The binder, an antibody Fv, covers an acidic surface of helices and loops on a DUF2695 domain-containing protein from Cytophagales. All structures and binding effects here, however plausible, are computed rather than measured.

Target: MSAKDEKQKRKALLNSFKQQQRDEKLAGLPLPLTELKALFDYLDEELSETDCDDTLLLTKQFLQKRNLPVTTVTEWLGDHGGYCDCEVLANVEEKFEDVL

Starting binder: VH: EVQLVESGGGLVQPGGSLRLSCAASGFSISYRYVHWVRQAPGKGLEWVASIRGRRGRTSYADSVKGRFTISADTSKNTAYLQMNSLRAEDTAVYYCARDGVGPDIPPSAHKALAYWGQGTLVTVSS VL: DIQMTQSPSSLSASVGDRVTITCRASQSIRNKLAWYQQKPGKAPKLLIYSASNLYSGVPSRFSGSRSGTDFTLTISSLQPEDFATYYCQQGSNRPTFGQGTKVEIK

Predicted structure:
């Protein structure tokens, strides 16, 4: 195997690893990706008008209005650094940027 | 590795305009706030403006509102500060900084600024 | 805006001294307080986030604490490289900084 072939093989393995990570993130979502995107849009709009109260108040309102599993989603958000509405935007959206 | 590189500083007359750039690497400006923070000679730090590129959400300090415009070009991963109607009191080193403590560290305060550029000097003088 | 009142404005100290700098927020910011070190001609460097969390690579002689709206940065044994200006910054909403504390060689 030539040096060129070894370099191409290493690049392919890296790309496969990155794709596997993205697939695992998508499979672990507690709600549809479209709803997760909509949640982030909702929070961005609401927090431009209202300060975060250090809770998931706006998040819970969004989930309830759309009949999404509130406890499951909010626990998942907390596992990824989203303990309040502003942290959901600041931490969770960036952490999942590669699938958004 | 996260990096921020400011450019575009210089000497400008009062009433003039200048555009600063903040080229970001190691993260996407779509999903994090980028801030401009300035420091006048011998003075403290003053936050100026912020943007999150995904939705173009901006905020401004009262001292610059209506004169400065922050913007982002997500395809270039670069934020801009358009400074119009410049005044002598706008003379400062302008820093670009990113919110949060980093992608590798558990998040806690979303506007703690772990990453700073080296700054670009703006001098407003006749 | 949330006002951050930092004290003292300056202090003189010797290597090995224990140094304490305080900031008071004009309203509750919970734990959303950061401390920065800045040397002349350089960008600020993050020391402490969330009031008491030591940022990666920062020496353990730096510590932060909170009591209500009062926040303290402590340097347990001042070193030659610690002579700098220190700023607090609240991150509850739009960032605001204290006016700074210059730590000088006695």
């Amino acid at each position: 195997m030539s040096a060129k072939d070894e370099k191409q093989k290493r690049k392919a393995l890296l790309n496969s690893f990155k794709q596997q990570q993205r697939d695992e993130k998508l499979a672990g979502l507690p709600l549809p990706l479209t709803e997760l995107k909509a949640l982030f849009d909702y929070l961005d709009e609401e927090l431009s008008e209202t300060d975060c109260d250090d809770t998931l108040l706006l998040t819970k309102q969004f989930l309830q209005k759309r009949n999404l599993p509130v406890t499951t989603v909010t626990e998942w958000l907390g596992d990824h650094g989203g303990y309040c509405d502003c942290e959901v935007l600041a931490n969770v959206e960036e952490k999942f940027e590669d699938v958004l | 590795e996260v990096q921020l590189v400011e450019s575009g500083g210089g000497l400008v007359q009062p009433g003039g305009s200048l555009r600063l750039s903040c080229a970001a690497s190691g993260f996407s400006i779509s999903y994090r706030y980028v801030h401009w923070v300035r420091q006048a000679p011998g003075k403290g730090l003053e936050w100026v403006a912020s943007i999150r590129g995904r939705r173009g959400r901006t905020s401004y300090a009262d001292s610059v509102k209506g004169r400065f415009t922050i913007s982002a070009d997500t395809s270039k991963n670069t934020a801009y500060l358009q400074m119009n109607s410049l005044r002598a009191e706008d003379t400062a080193v302008y820093y670009c900084a990113r919110d949060g403590v980093g992608p590798d560290i558990p998040p806690s305060a979303h506007k703690a600024l772990a990453y700073w550029g080296q700054g670009t000097l703006v001098t407003v003088s006749s | 805006d949330i006002q951050m009142t930092q004290s003292p404005s300056s202090l003189s100290a010797s290597v090995g001294d224990r140094v304490t700098i305080t900031c008071r927020a004009s309203q509750s910011i919970r734990n959303k307080l950061a401390w920065y070190q800045q040397k002349p001609g350089k960008a600020p460097k993050l020391l402490i986030y969330s009031a008491s969390n030591l940022y990666s690579g920062v020496p353990s002689r730096f510590s932060g604490s909170r009591s209500g709206t009062d926040f303290t940065l402590t340097i347990s044994s001042l070193q030659p490289e610690d002579f700098a200006t220190y700023y607090c910054q609240q991150g509850s909403n739009r960032p605001t900084f204290g006016q700074g504390t210059k730590v000088e060689i006695k």

Numbering is sequential along each chain. Binder residues carry VH or VL, and all others are the target's. Each variant is built on the running best, initially the starting binder.

## Variant 1

Problem: True or false: VH R54K with VH H110N weakens predicted binding.

Solution: True. In the starting binder, VH R54 in CDR-H2 forms a salt bridge with E93, and VH H110 in CDR-H3 rests against C86. The variant has no reliable pose, so the cause is unclear.

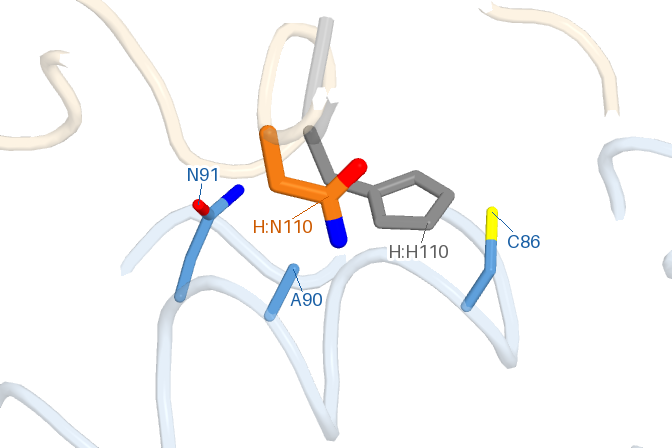
VH H110N near C86, A90 and N91, with the old side chain gray, the new one orange and target residues blue. Only one of the repeated predictions is pictured each time, with dashes for its possible hydrogen bonds; only those that persist from model to model count as bonds in the text.

## Variant 2

Problem: Rank VH R57S with VH R98D against the running best: which is predicted to bind more strongly?

Solution: The running best. VH R57 in CDR-H2 pairs with D44 and E45 and touches S48, while VH R98 in CDR-H3 has no stable contact. No dependable pose emerges, but removing positive charge plausibly hurts against this acidic surface.

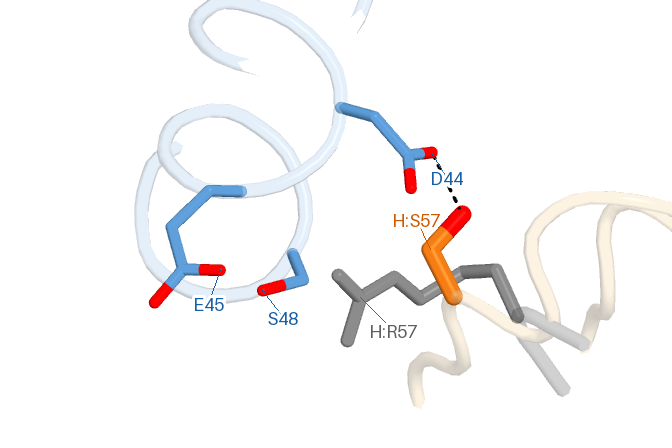
VH R57S beside D44, E45 and S48.

## Variant 3

Problem: What consequence does VL K32R have for predicted binding?

Solution: Essentially none. Arginine keeps this CDR-L1 position's salt bridge with D54, and also packs against C52 and hydrogen-bonds to its backbone. Lost packing elsewhere, of VH R32 on E94 and VL R30 on D54, may offset the gain.

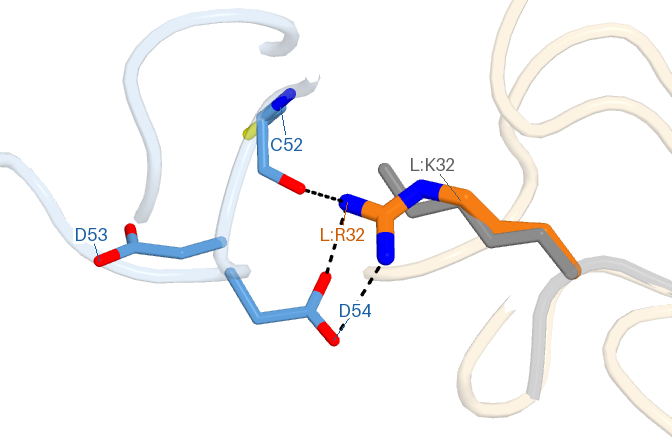
VL K32R beside C52, D53 and D54.

## Variant 4

Problem: True or false: VH R54H with VH R55Y lowers predicted affinity.

Solution: True. Both CDR-H2 arginines pair with E93, and VH R55 also bridges to D41 and lies against F40 and D44. The new pose is uncertain, but tyrosine and a mostly neutral histidine are unlikely to replace those charges.

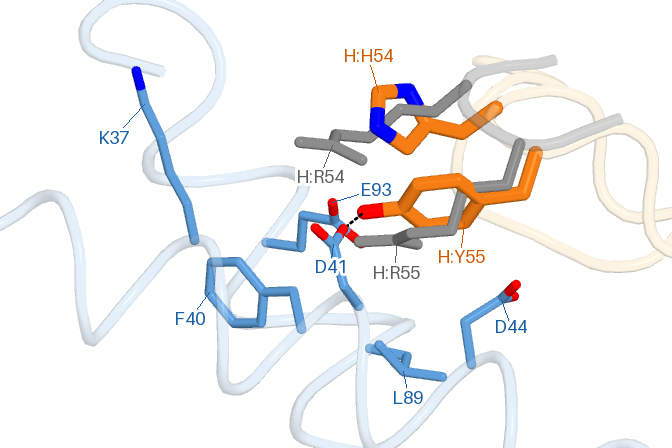
VH R55Y and VH R54H near F40, D41, D44 and E93.

## Variant 5

Problem: Which should bind more strongly, VH R32Y with VH G102D or the running best?

Solution: The running best, by a wide predicted margin. VH R32 in CDR-H1 pairs with E94, while VH G102 in CDR-H3 has no steady partner. Losing that bridge and adding an acid could both hurt, though the variant cannot be placed reliably.

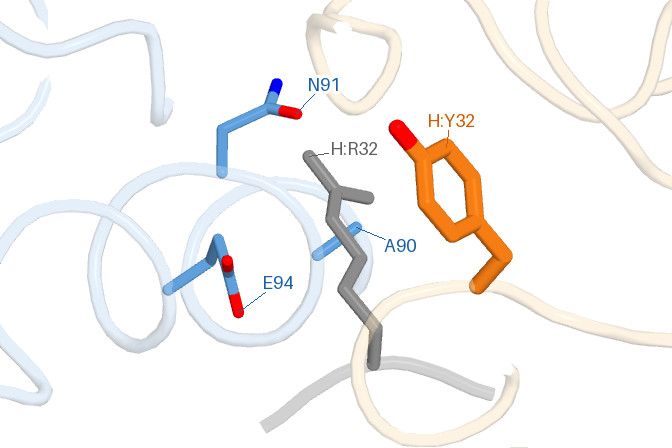
VH R32Y near A90, N91 and E94.

## Variant 6

Problem: What do VH R52Y and VH R55N together do to modelled binding?

Solution: It becomes weaker. VH R52 in CDR-H2 hydrogen-bonds to the L89 backbone and, like VH R55, pairs with E93. No convincing pose is found, and neutral replacements presumably leave that glutamate less well compensated.

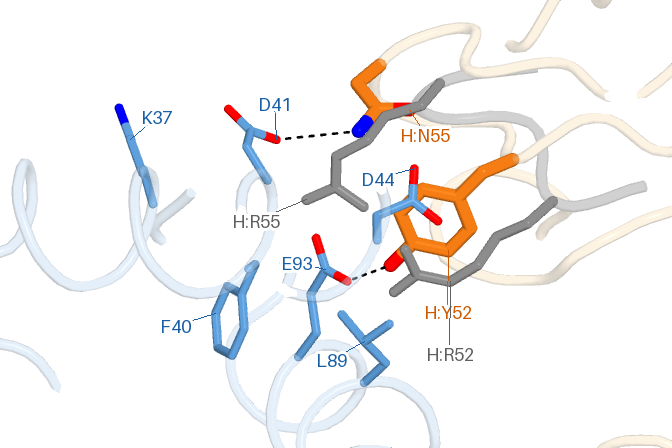
VH R55N and VH R52Y near D41, D44, L89 and E93.

## Variant 7

Problem: True or false: VH F27W with VH R57N reduces predicted affinity.

Solution: True. VH F27 in CDR-H1 makes no lasting target contact, and asparagine cannot reproduce the salt bridges of VH R57 with D44 and E45. That loss is a likely cause, but the pose is unresolved and tryptophan may contribute.

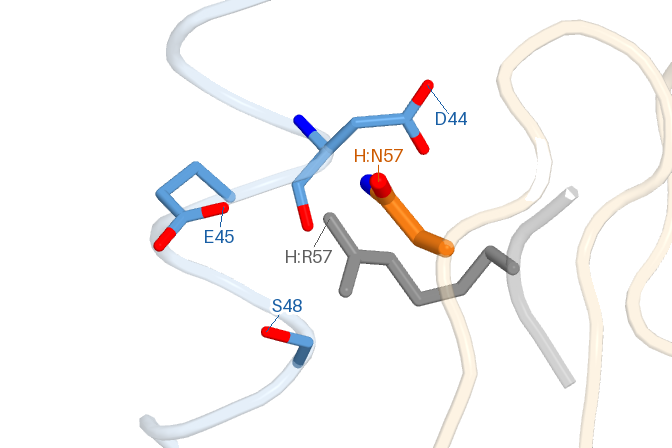
VH R57N beside D44, E45 and S48.

## Variant 8

Problem: How does VH P107L rank against the running best in predicted binding?

Solution: They look equivalent. The CDR-H3 proline only grazes G81 and N91, whereas leucine settles against A90. VL R30 gains a hydrogen bond to the D53 backbone, but VH R32 stops packing against E94. The exchanges seem to cancel.

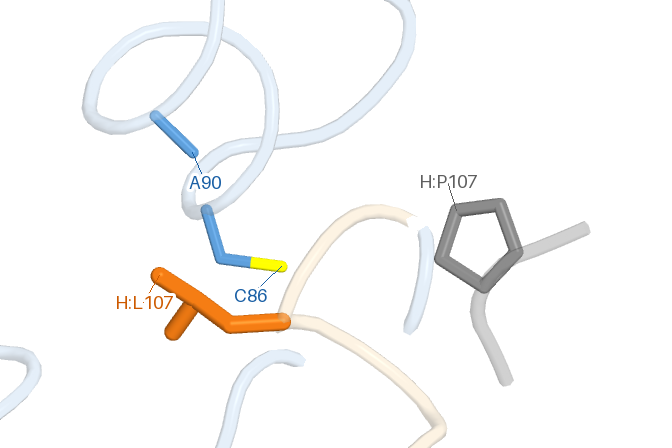
VH P107L near C86 and A90.

## Variant 9

Problem: What effect is expected from VH R55K with VH P107L?

Solution: Binding becomes weaker. The pose is uncertain, but the leucine is neutral alone, so suspicion falls on the lysine. It keeps the charge yet lacks arginine's broad guanidinium group, which spans D41 and E93.

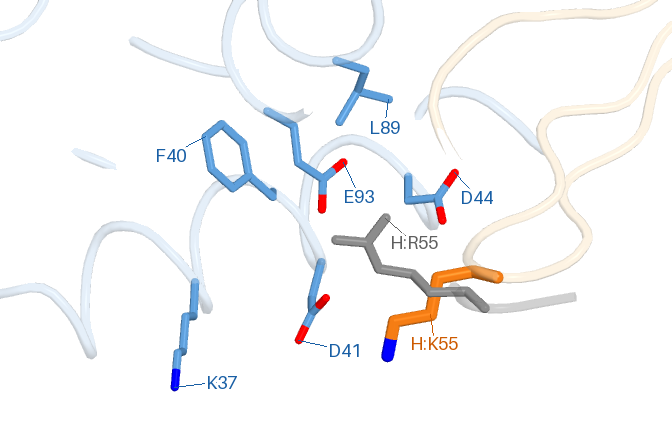
VH R55K near F40, D41, D44 and E93.

## Variant 10

Problem: True or false: VH Y31L with VH R55F makes a weaker binder in the model.

Solution: True. VH Y31 in CDR-H1 lies across E93, E94 and E97. Leucine lacks its ring and hydroxyl, and phenylalanine cannot form the salt bridges of VH R55. Without a trustworthy pose, either remains suspect.

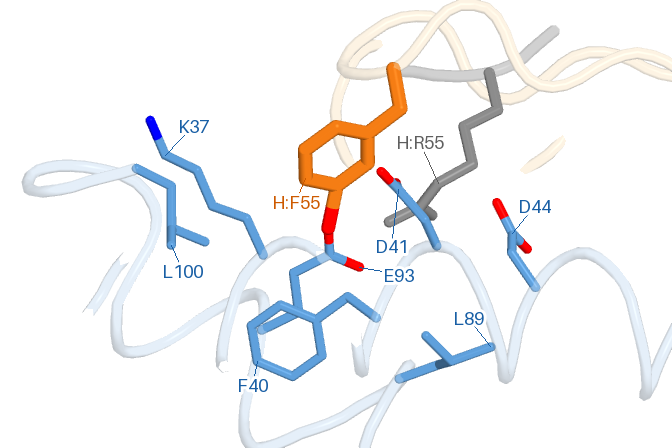
VH R55F near F40, D41, D44 and E93.

## Variant 11

Problem: Rank VH G102N with VL K32R against the running best: which has the higher predicted affinity?

Solution: The variant, which becomes the running best. VL R32 bridges to D51 as well as D54 and hydrogen-bonds to the C52 backbone. VH N102 only brushes N91, but its neighbour VH P103 now packs there. VH Y31 gains a hydrogen bond to E97 and VH R54 packs against E93, while the packing lost in variant 3 is lost again. Since VL K32R alone changes little, the asparagine or the combination seems responsible, perhaps by adjusting CDR-H3.

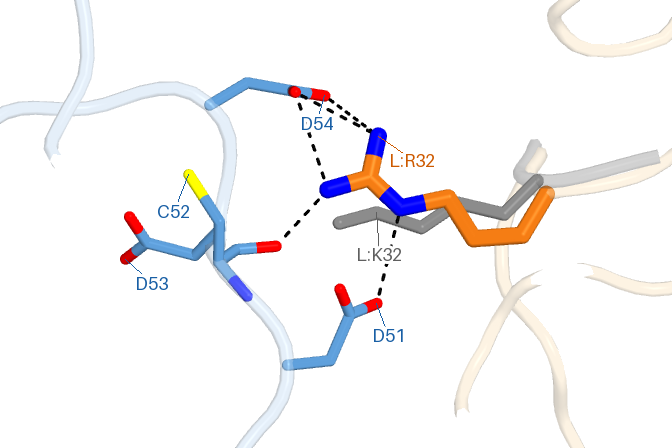
VL K32R beside D51, C52, D53 and D54.

## Variant 12

Problem: What consequence does VH Y31H have for computed binding?

Solution: It becomes weaker. Histidine, like tyrosine, lies against E93, E94 and E97 and hydrogen-bonds to E97, so the contacts do not explain the loss.

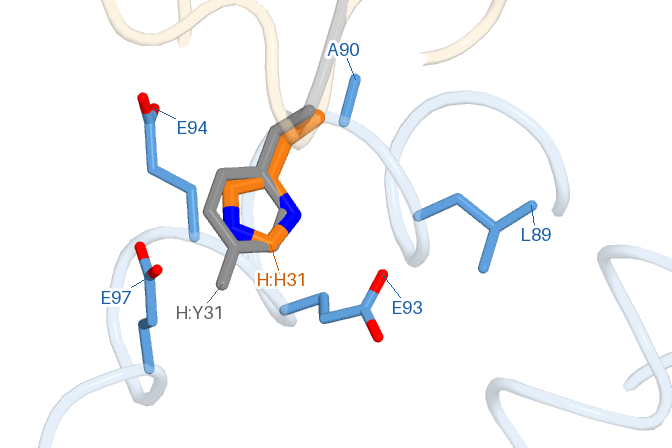
VH Y31H beside E93, E94 and E97.

## Variant 13

Problem: True or false: VH R55K alone weakens predicted binding.

Solution: True. Lysine keeps the salt bridge with D41 but loses the one with E93, along with the packing against F40 and D44. VH R54 picks up D41, apparently without making up the difference. Arginine's reach and shape seem to matter beyond its charge.

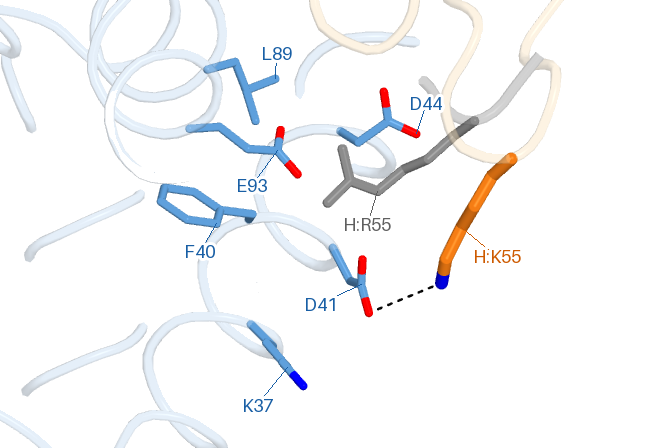
VH R55K near F40, D41, D44 and E93.

## Variant 14

Problem: Which is expected to bind more strongly, VH R52M with VH P106Y or the running best?

Solution: The running best, by far. VH R52 now bridges D44 and E93, besides packing against L89 and bonding to its backbone, while VH P106 in CDR-H3 rests on Y83. Methionine offers no charge and tyrosine may reshape the loop, but no reliable pose distinguishes these explanations.

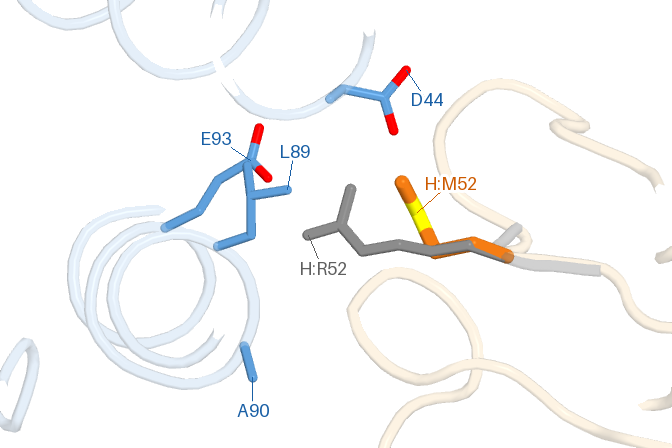
VH R52M near D44, L89, A90 and E93.

## Variant 15

Problem: What does VH R32I do to predicted binding?

Solution: It becomes much weaker. In the running best, this arginine packs against A90, hydrogen-bonds to its backbone and to N91, and pairs with E94. Isoleucine merely grazes E94, suggesting that the site needs a long, charged hydrogen-bond donor.

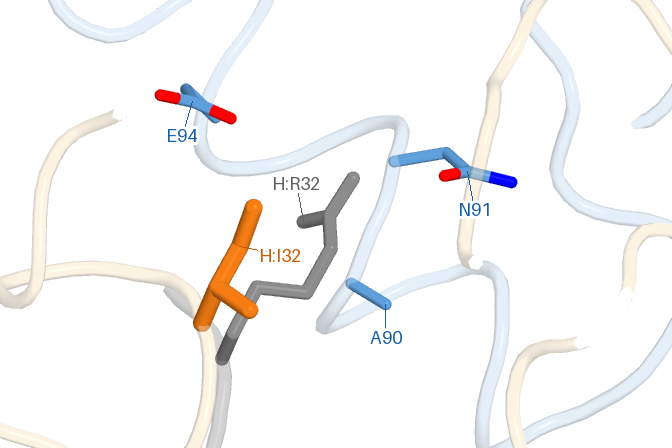
VH R32I near A90, N91 and E94.

## Variant 16

Problem: True or false: VH R32K lowers predicted affinity.

Solution: False; it rises, and the variant becomes the running best. Lysine keeps both the A90 interactions and the E94 salt bridge, giving up the hydrogen bond to N91. That explains its tolerance better than its advantage, though a slimmer cation may fit more comfortably.

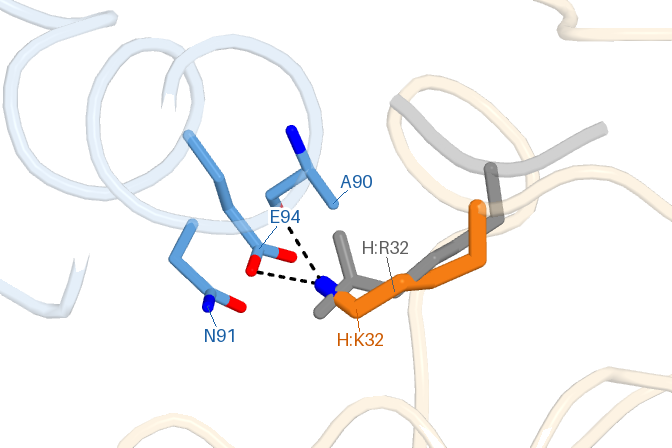
VH R32K near A90, N91 and E94.

## Variant 17

Problem: Rank VH G56D with VH H110N against the running best: which binds more strongly in the model?

Solution: The variant appears stronger and is carried forward. VH N110 stays against C86 and trades histidine's hydrogen bond to D54 for packing and a hydrogen bond with E87, a good partner for an amide. VH position 56, in CDR-H2, has no steady contact before or after. Neither mutation is tested alone, and VH H110N also appears in the weaker variant 1, so the credit belongs to the pair.

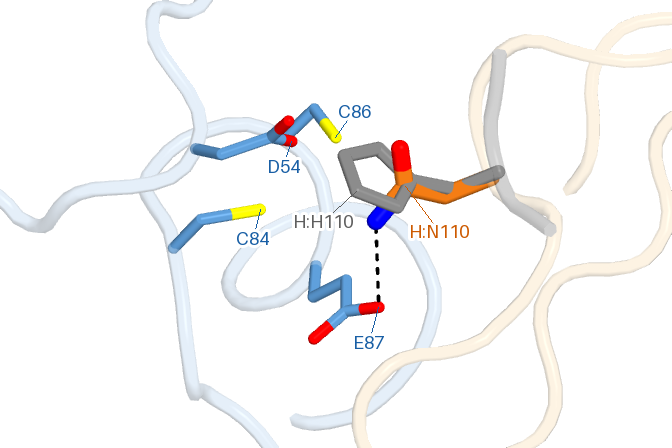
VH H110N near D54, C84, C86 and E87.

## What the target wants

Variant 17 is the overall best, predicted to bind far more strongly than the starting binder. It carries VH R32K, VH G56D, VH G102N, VH H110N and VL K32R.

Final binder: VH: EVQLVESGGGLVQPGGSLRLSCAASGFSISYKYVHWVRQAPGKGLEWVASIRGRRDRTSYADSVKGRFTISADTSKNTAYLQMNSLRAEDTAVYYCARDGVNPDIPPSANKALAYWGQGTLVTVSS VL: DIQMTQSPSSLSASVGDRVTITCRASQSIRNRLAWYQQKPGKAPKLLIYSASNLYSGVPSRFSGSRSGTDFTLTISSLQPEDFATYYCQQGSNRPTFGQGTKVEIK

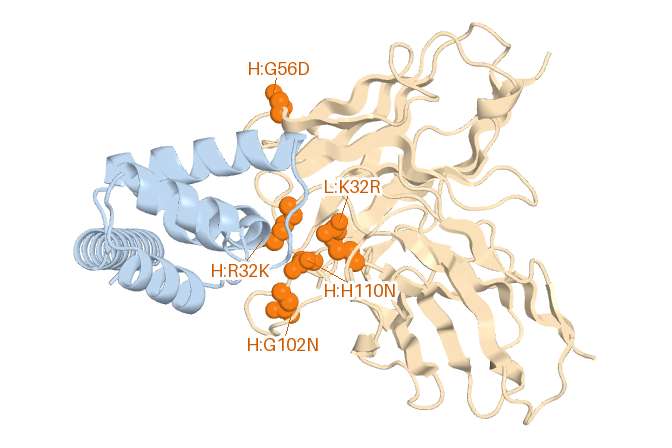
The final complex, with the target pale blue, the binder pale orange and the side chains that differ from the start as orange spheres.

The predictions favor well-placed positive charges. VH R52, VH R54, VH R55 and VH R57 together engage D41, D44, E45 and E93, and every variant replacing one fares worse, though only VH R55 is tested alone. VH position 32 needs a cation reaching A90 and E94, preferably lysine. VH position 31 prefers tyrosine to histidine beside E97.

CDR-H3 supplies packing and polar partners: VH V101 against E87 and A90, VH P103 and VH P106 at Y83, VH S108 and VH N110 bonding to E87, and VH K111 pairing with D54. VL R30 rests on D53 and VL N93 bonds to L47 and D51, while VL R32 shows no steady contact in the final model.

The predictions argue against neutral or hydrophobic replacements for the VH salt bridges, and against treating lysine and arginine as interchangeable: VH position 55 favors arginine, while VH position 32 favors lysine.